# Editing a minibinder against a cyclophilin TM1367-like protein

The target is a cyclophilin TM1367-like domain-containing protein from Alphaproteobacteria.

Target sequence: MKKYWISIDTLDFEITLRNTETAKKITQNLPLKGECQKWGKEFYFYTHLKIPLEETAKQVISFGEIAYWPAGDAIAIGYGKTPLSVRNEIRLADKCNIWAETKFDLNKLEGLLNPKIIMINNRQHNEN

Starting binder: MKKKKEKEKEIADFMPRLRFNLTALLKVISGTDGSDYTPEEREEVMKNILDQIFEDLMDFLKQQ

Here is the predicted structure of the unmutated complex.
Amino acid sequence: MKKYWISIDTLDFEITLRNTETAKKITQNLPLKGECQKWGKEFYFYTHLKIPLEETAKQVISFGEIAYWPAGDAIAIGYGKTPLSVRNEIRLADKCNIWAETKFDLNKLEGLLNPKIIMINNRQHNEN
Amino acid sequence: MKKKKEKEKEIADFMPRLRFNLTALLKVISGTDGSDYTPEEREEVMKNILDQIFEDLMDFLKQQ
């Protein structure tokens, strides 16, 4: 079974794809990398991909879900409250296609100070 | 001391982020964001977006 990873600077974590068109298009274009942007407790980066909004898209996500934002052509990793969140929800900027998920404890992303690069690959970037 | 070209790139990288946050704020103010916020929650979200804009601006200015 093929494995996929997201790395944010020095932190790697494995993701599991969902069976979606977004996941297929993303994995057909790996590796992806971009400058890390932060918005509340969300890291994201812009891609060159143009993937349309799926009917299953949602704005409030579950912890561990990995998103693609069609309006901004970006991949988003929300791990907590954003400026749009109320209560303790993870609310993304817009409805997003959920294309992967992780069992990694994303709360560990809070330990990153000013991360620069996000990458997605079918190989682990940083080995522990 | 930064070159003029580097300053222009930093502005060009910053402006889309500012535009995004301002657009989000306008949608929340006008009620066109599609949320079920209570009036108190809507006010909280407006403040949080504004705080994010100020934080981003302060970070940008410190790089100058």

All structures and outcomes here are computed, and none is measured.

## Ala24Val

After Ala24Val, the binder is predicted to bind tighter. Alanine, in the first helix, has no steady contact, whereas valine reaches the target's Leu84. The binder's Ile49 loses its own contact with that leucine, but the added hydrophobic cover probably outweighs this. The edit is kept.

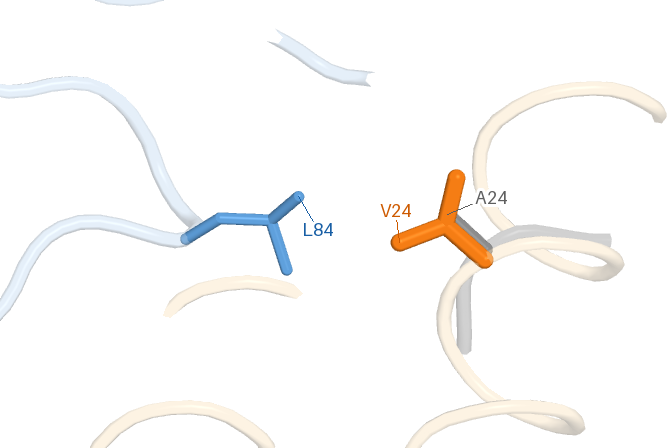
Ala24Val beside the target's Leu84, with the old side chain gray, the new one orange and target residues blue. Dashes in these pictures mark polar contacts in a single prediction; the text follows the consensus of the predictions, so the two can differ.

## Val24Trp/Glu41Asp

Given Val24Trp/Glu41Asp, the binder is predicted to bind worse than the best design so far. Tryptophan still meets the target's Leu84, and the binder's Ile49 regains it. In the second helix, aspartate keeps glutamate's contact with target Val86 and salt bridge to Arg87. The contacts don't explain the drop, and both edits are discarded.

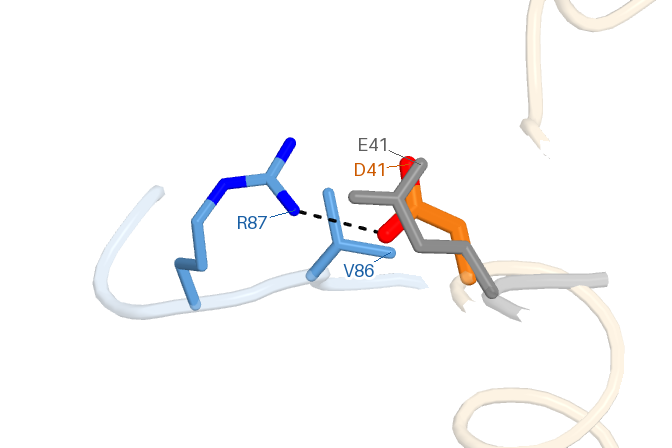
Glu41Asp with the target's Val86 and Arg87.

## Lys9Arg/Val24Leu

Incorporating Lys9Arg/Val24Leu is predicted to leave affinity about the same. Arginine, in the first helix, loses lysine's salt bridge to the target's Glu35, while leucine adds target Trp39 to its Leu84 contact. The effects may cancel, or both may be small. Neither edit is kept.

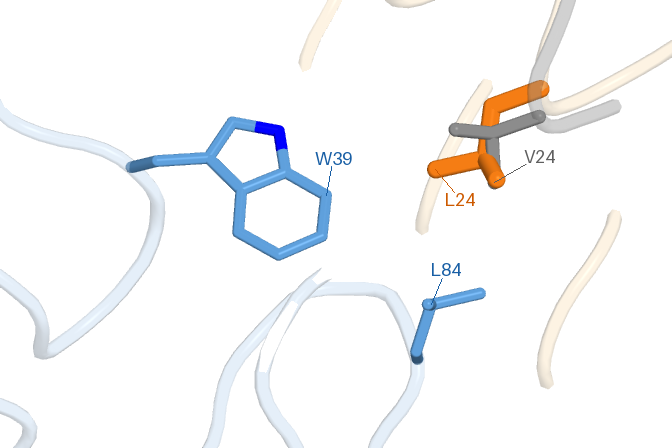
Val24Leu with the target's Trp39 and Leu84.

## Phe20Ile/Ile49Phe

For Phe20Ile/Ile49Phe, we'd expect far weaker binding than for the best design so far. Phe20, in the first helix, lies against the target's Trp39, Trp69 and Ala93; isoleucine retains only Trp69. Position 49, in the second helix, trades target Pro83 for Trp39 and Leu84. The pose shifts, and hydrogen bonds from the binder's Arg17 and Asn21 to target Lys38 and Trp39 disappear. Moving the aromatic bulk seems to unseat the binder, so neither edit stays.

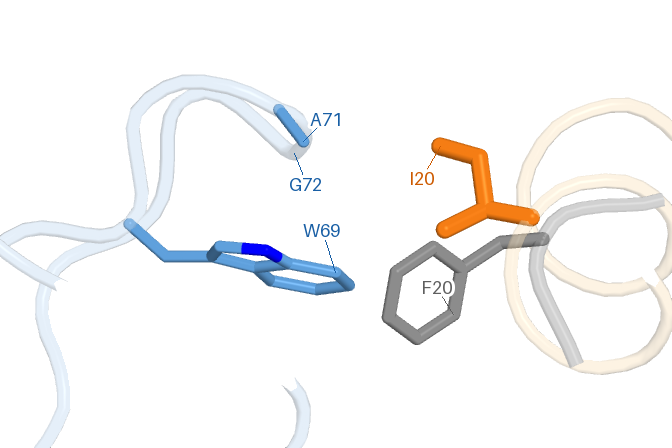
Phe20Ile with the target's Trp69, Ala71 and Gly72, the old binder laid onto the new pose.

## Asn48Thr/Ile49Arg

With Asn48Thr/Ile49Arg in place, predicted binding falls sharply. Both original residues rest on the target's Pro83, and the mutant cannot be placed reliably. A charge beside this nonpolar loop segment could be costly, though threonine may also contribute. Both edits are dropped.

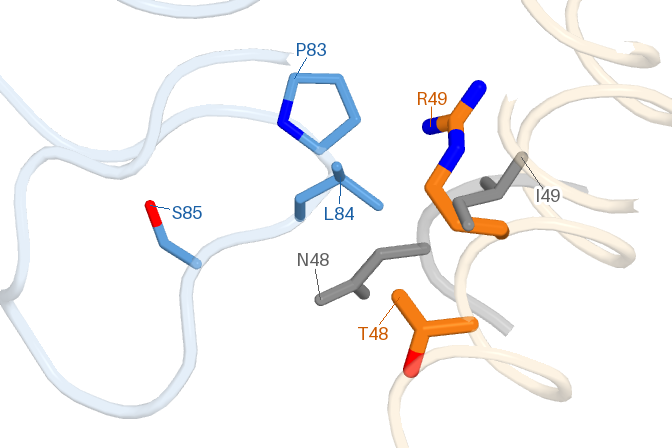
Asn48Thr/Ile49Arg with the target's Pro83, Leu84 and Ser85.

## Ile49Pro

In simulations of the complex, Ile49Pro is predicted to bind far less favorably than the best design so far. Isoleucine's contact with the target's Pro83 gives way to an uncertain binding mode. Proline lacks a backbone amide hydrogen and probably disrupts the second helix, so this may say more about the fold than the contact. Isoleucine stays.

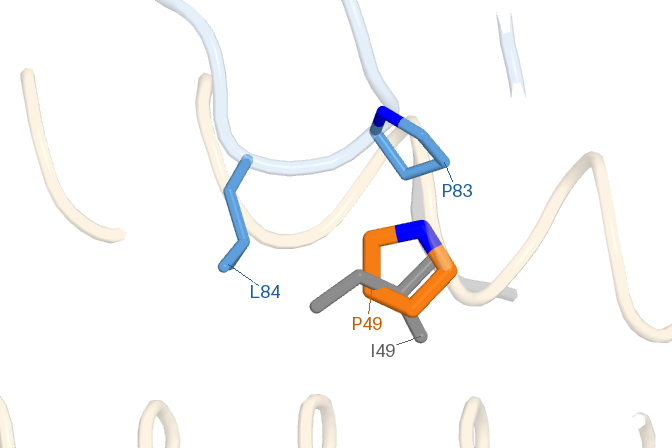
Ile49Pro with the target's Pro83 and Leu84, the mutant laid onto the earlier design's pose.

## Pro39Lys

After Pro39Lys, the binder is expected to bind as before. Neither side chain at this position in the second helix touches the target consistently, which probably explains the tolerance. The edit is not adopted.

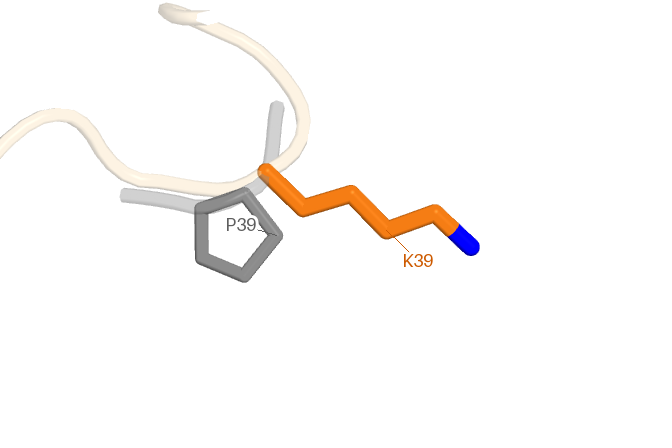
Pro39Lys, with no target residue close enough to draw.

## Arg17Tyr/Val45Ile

If the binder is given Arg17Tyr/Val45Ile, it is predicted to bind much worse. Tyrosine, in the first helix, preserves arginine's hydrogen bond to the backbone of target Lys38. Isoleucine, in the second, adds target Val86 to valine's Leu84 contact, and the binder's Val24 gains target Trp39. These contacts don't account for the loss. Neither edit is retained.

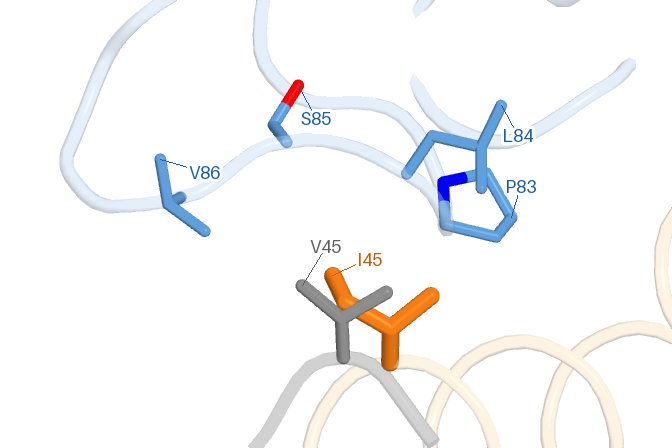
Val45Ile with the target's Pro83, Leu84, Ser85 and Val86.

## Phe20Trp/Asn48His

Incorporating Phe20Trp/Asn48His is expected to reduce affinity greatly. The larger ring at position 20 keeps the target's Trp69 and Ala93 but exchanges Trp39 for Asp94, and the binder's Arg17 loses its backbone hydrogen bond. Histidine meets target Pro83 as asparagine does. A poor fit for tryptophan is plausible but not isolated, and both edits are set aside.

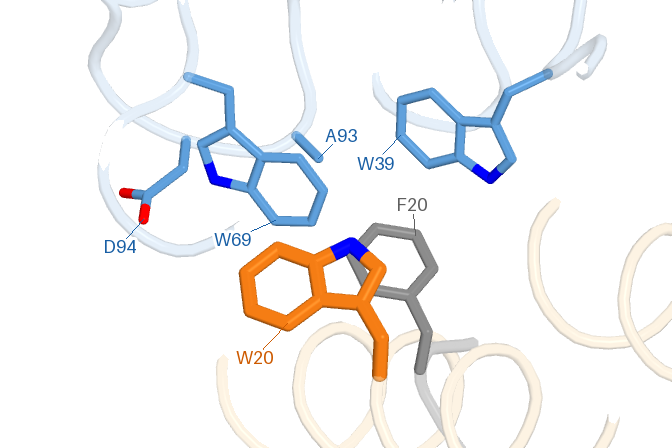
Phe20Trp with the target's Trp39, Trp69, Ala93 and Asp94.

## Glu41Val

For Glu41Val, we'd expect binding far below that of the best design so far. Valine still touches the target's Val86 but cannot form the salt bridge with Arg87. Since this is the only edit, the charge pair appears important, and glutamate stays.

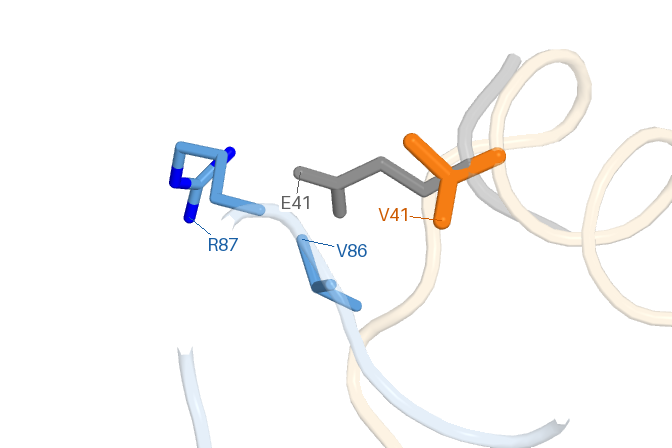
Glu41Val with the target's Val86 and Arg87.

## Arg17Ala/Tyr37Phe

With Arg17Ala/Tyr37Phe in place, modelled binding falls. Alanine gives up the hydrogen bond to the target's Lys38 backbone. In the binder's loop, phenylalanine loses tyrosine's hydrogen bond to the backbone of target Leu84, keeps Val86 and gains Arg91. Either lost bond could matter, and the pair is discarded.

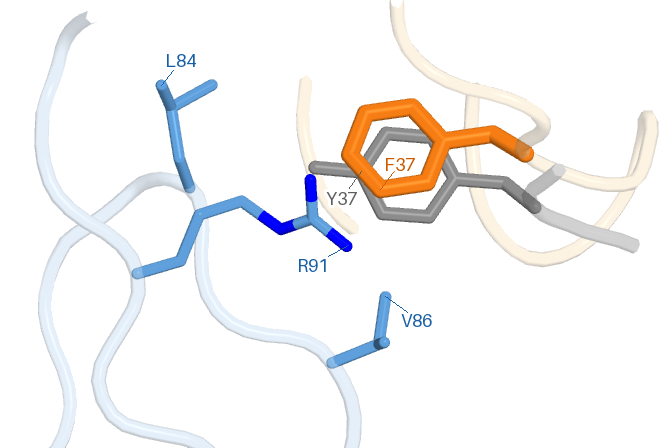
Tyr37Phe with the target's Leu84, Val86 and Arg91.

## Val45Thr

In simulations, Val45Thr is predicted to bind less favorably than the best design so far. Threonine has nearly valine's shape and still contacts the target's Leu84, but replaces a methyl with a hydroxyl. That polar group probably suits the leucine surface poorly. Valine stays.

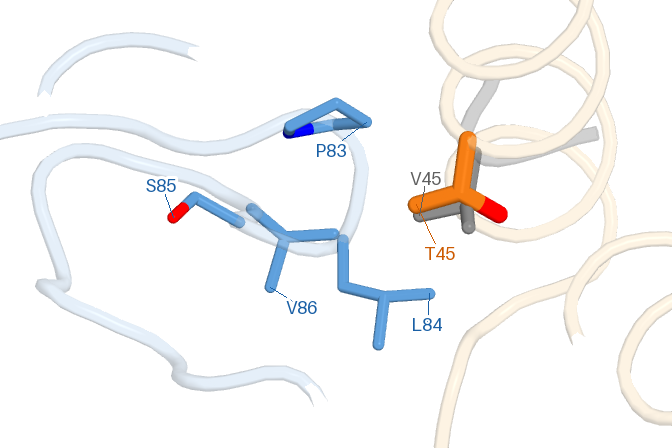
Val45Thr with the target's Pro83, Leu84, Ser85 and Val86.

## Phe20Trp/Val45Met

After Phe20Trp/Val45Met, the binder is expected to bind much more loosely. The edits enlarge the residues facing the target's tryptophans and Leu84, and no dependable pose emerges. Both Phe20Trp mutants fare badly, which suggests the ring is too large, although each carries another edit. Neither change is kept.

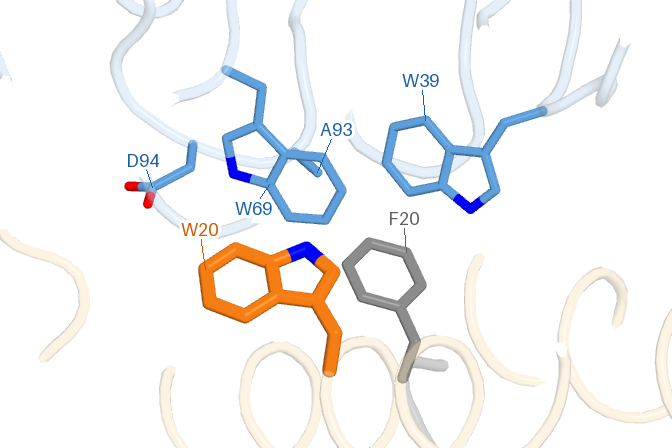
Phe20Trp with the target's Trp39, Trp69, Ala93 and Asp94.

## Pro16His/Tyr37Phe

Given Pro16His/Tyr37Phe, the binder is predicted to bind the target better. Proline has no steady contact, whereas histidine lies against the target's Tyr46 and hydrogen-bonds to it. Removing proline may also steady the first helix. Phenylalanine again trades the backbone hydrogen bond for target Arg91, and the binder's Val24 gains target Trp39. Tyr37Phe now appears in both a loss and a gain, so its partner edit seems to matter, while its own effect remains unknown. Both edits carry forward.

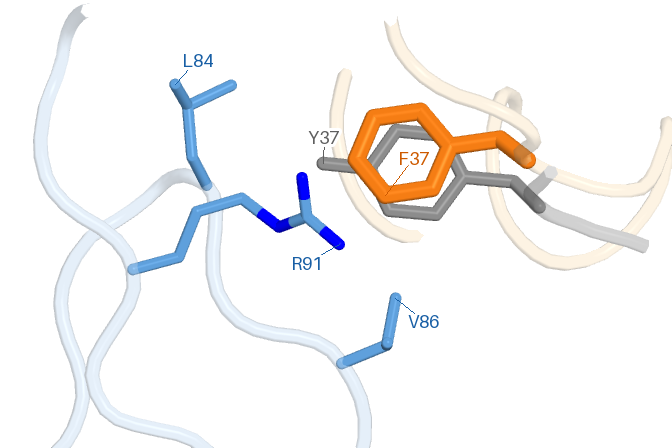
Tyr37Phe with the target's Leu84, Val86 and Arg91.

## Asp33Ile/Gly34Val

Incorporating Asp33Ile/Gly34Val is predicted to boost affinity further. In the binder's loop, aspartate only grazes the target's Gln59 and glycine has no steady partner. Isoleucine now covers target Leu84, and valine rests against Arg91, whose long side chain offers nonpolar surface. The added packing probably helps, though the credit cannot be divided. Both edits are kept.

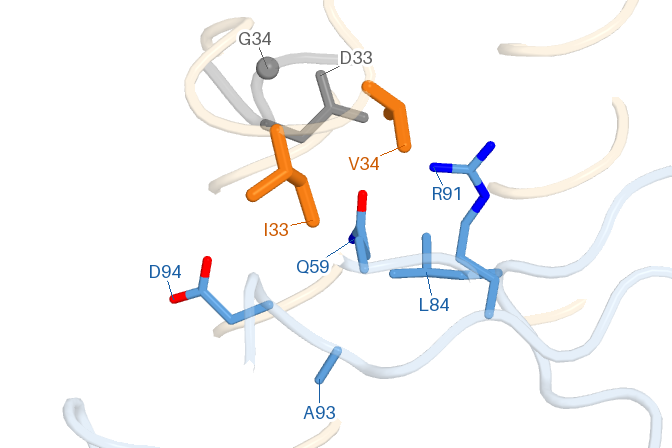
Asp33Ile/Gly34Val with the target's Gln59, Leu84, Arg91, Ala93 and Asp94.

## Phe37Ile/Gln52Ser

For Phe37Ile/Gln52Ser, we'd expect much weaker binding than for the best design so far. Isoleucine keeps the target's Val86 but loses Arg91, and serine, in the second helix, scarcely reaches the target's Pro83, where glutamine rests. The binder's Val34 gains target Leu84 and its Asp36 forms a salt bridge with Arg91, apparently without making up for the smaller side chains. Both edits are dropped.

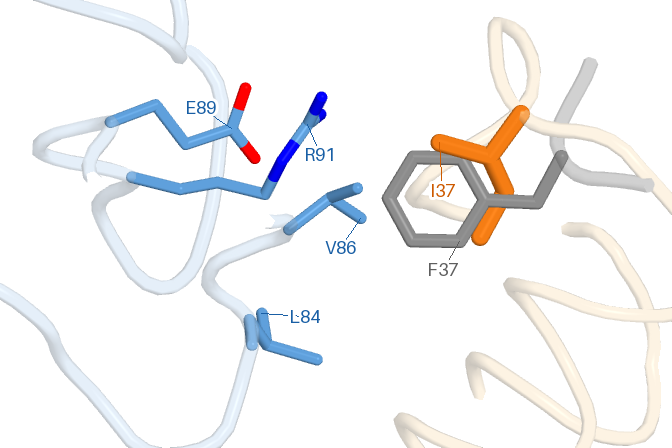
Phe37Ile with the target's Leu84, Val86, Glu89 and Arg91.

## Ile33Phe

With Ile33Phe in place, predicted binding falls. The ring contacts the target's Gln59 instead of Leu84, and the binder's neighboring Val34 loses target Arg91. The loop seems to seat an aliphatic side chain better here, so isoleucine stays.

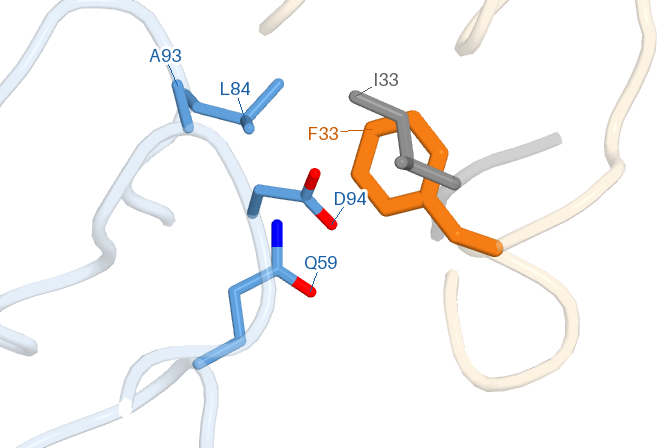
Ile33Phe with the target's Gln59, Leu84, Ala93 and Asp94.

## Lys27Arg/Val45Ile

In simulations, Lys27Arg/Val45Ile is predicted to bind less favorably than the best design so far. Lysine, in the first helix, forms a salt bridge with the target's Asp94, which arginine only brushes. Isoleucine again spans target Leu84 and Val86, while the binder's Val34 loses target Arg91. The lost bridge or crowding at position 45 could be responsible. Neither edit is kept.

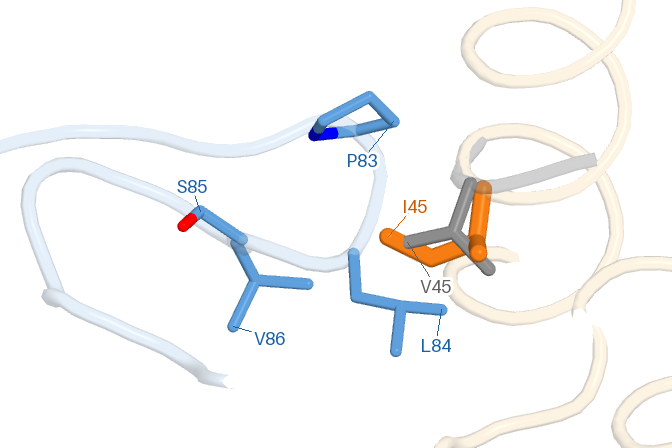
Val45Ile with the target's Pro83, Leu84, Ser85 and Val86.

## What this target wants

The best design overall carries Pro16His/Ala24Val/Asp33Ile/Gly34Val/Tyr37Phe. Its interface is modelled with confidence, and it is predicted to bind far better than the start.

Final binder: MKKKKEKEKEIADFMHRLRFNLTVLLKVISGTIVSDFTPEEREEVMKNILDQIFEDLMDFLKQQ

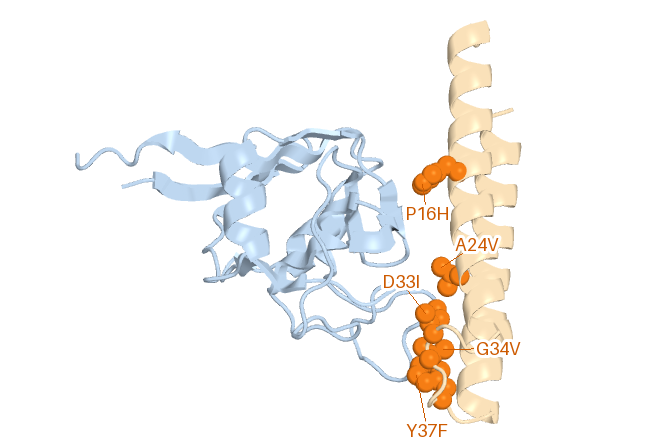
The final complex, with the target pale blue, the binder pale orange and side chains that differ from the start as orange spheres.

The predictions favor moderately sized aliphatic side chains around the target's Leu84, supplied by the binder's Val24, Ile33 and Val45. Single edits support each choice, over alanine, phenylalanine and threonine respectively. They also favor the binder's Phe20 against the target's Trp39, Tyr44, Trp69 and Ala93, and its Glu41 paired with target Arg87.

Evidence for the remaining positions comes mostly from paired edits. The binder's His16 offers a ring and hydrogen bonds to target Gln37 and Tyr46. Its Val34 and Phe37 cover target Arg91, and its Asn48, Ile49 and Gln52 line target Pro83. Binder Lys27 bridges to target Asp94, and binder Asn21, never edited, hydrogen-bonds to target Trp39.

The predictions argue against removing the acid at binder position 41, placing proline at 49, a hydroxyl at 45 or an aromatic ring at 33. Less directly, they disfavor resizing Phe20, enlarging Val45, replacing Arg17 or putting a charge at 49. An extra contact alone is a poor guide, since several mutants gain one and are still predicted to bind worse.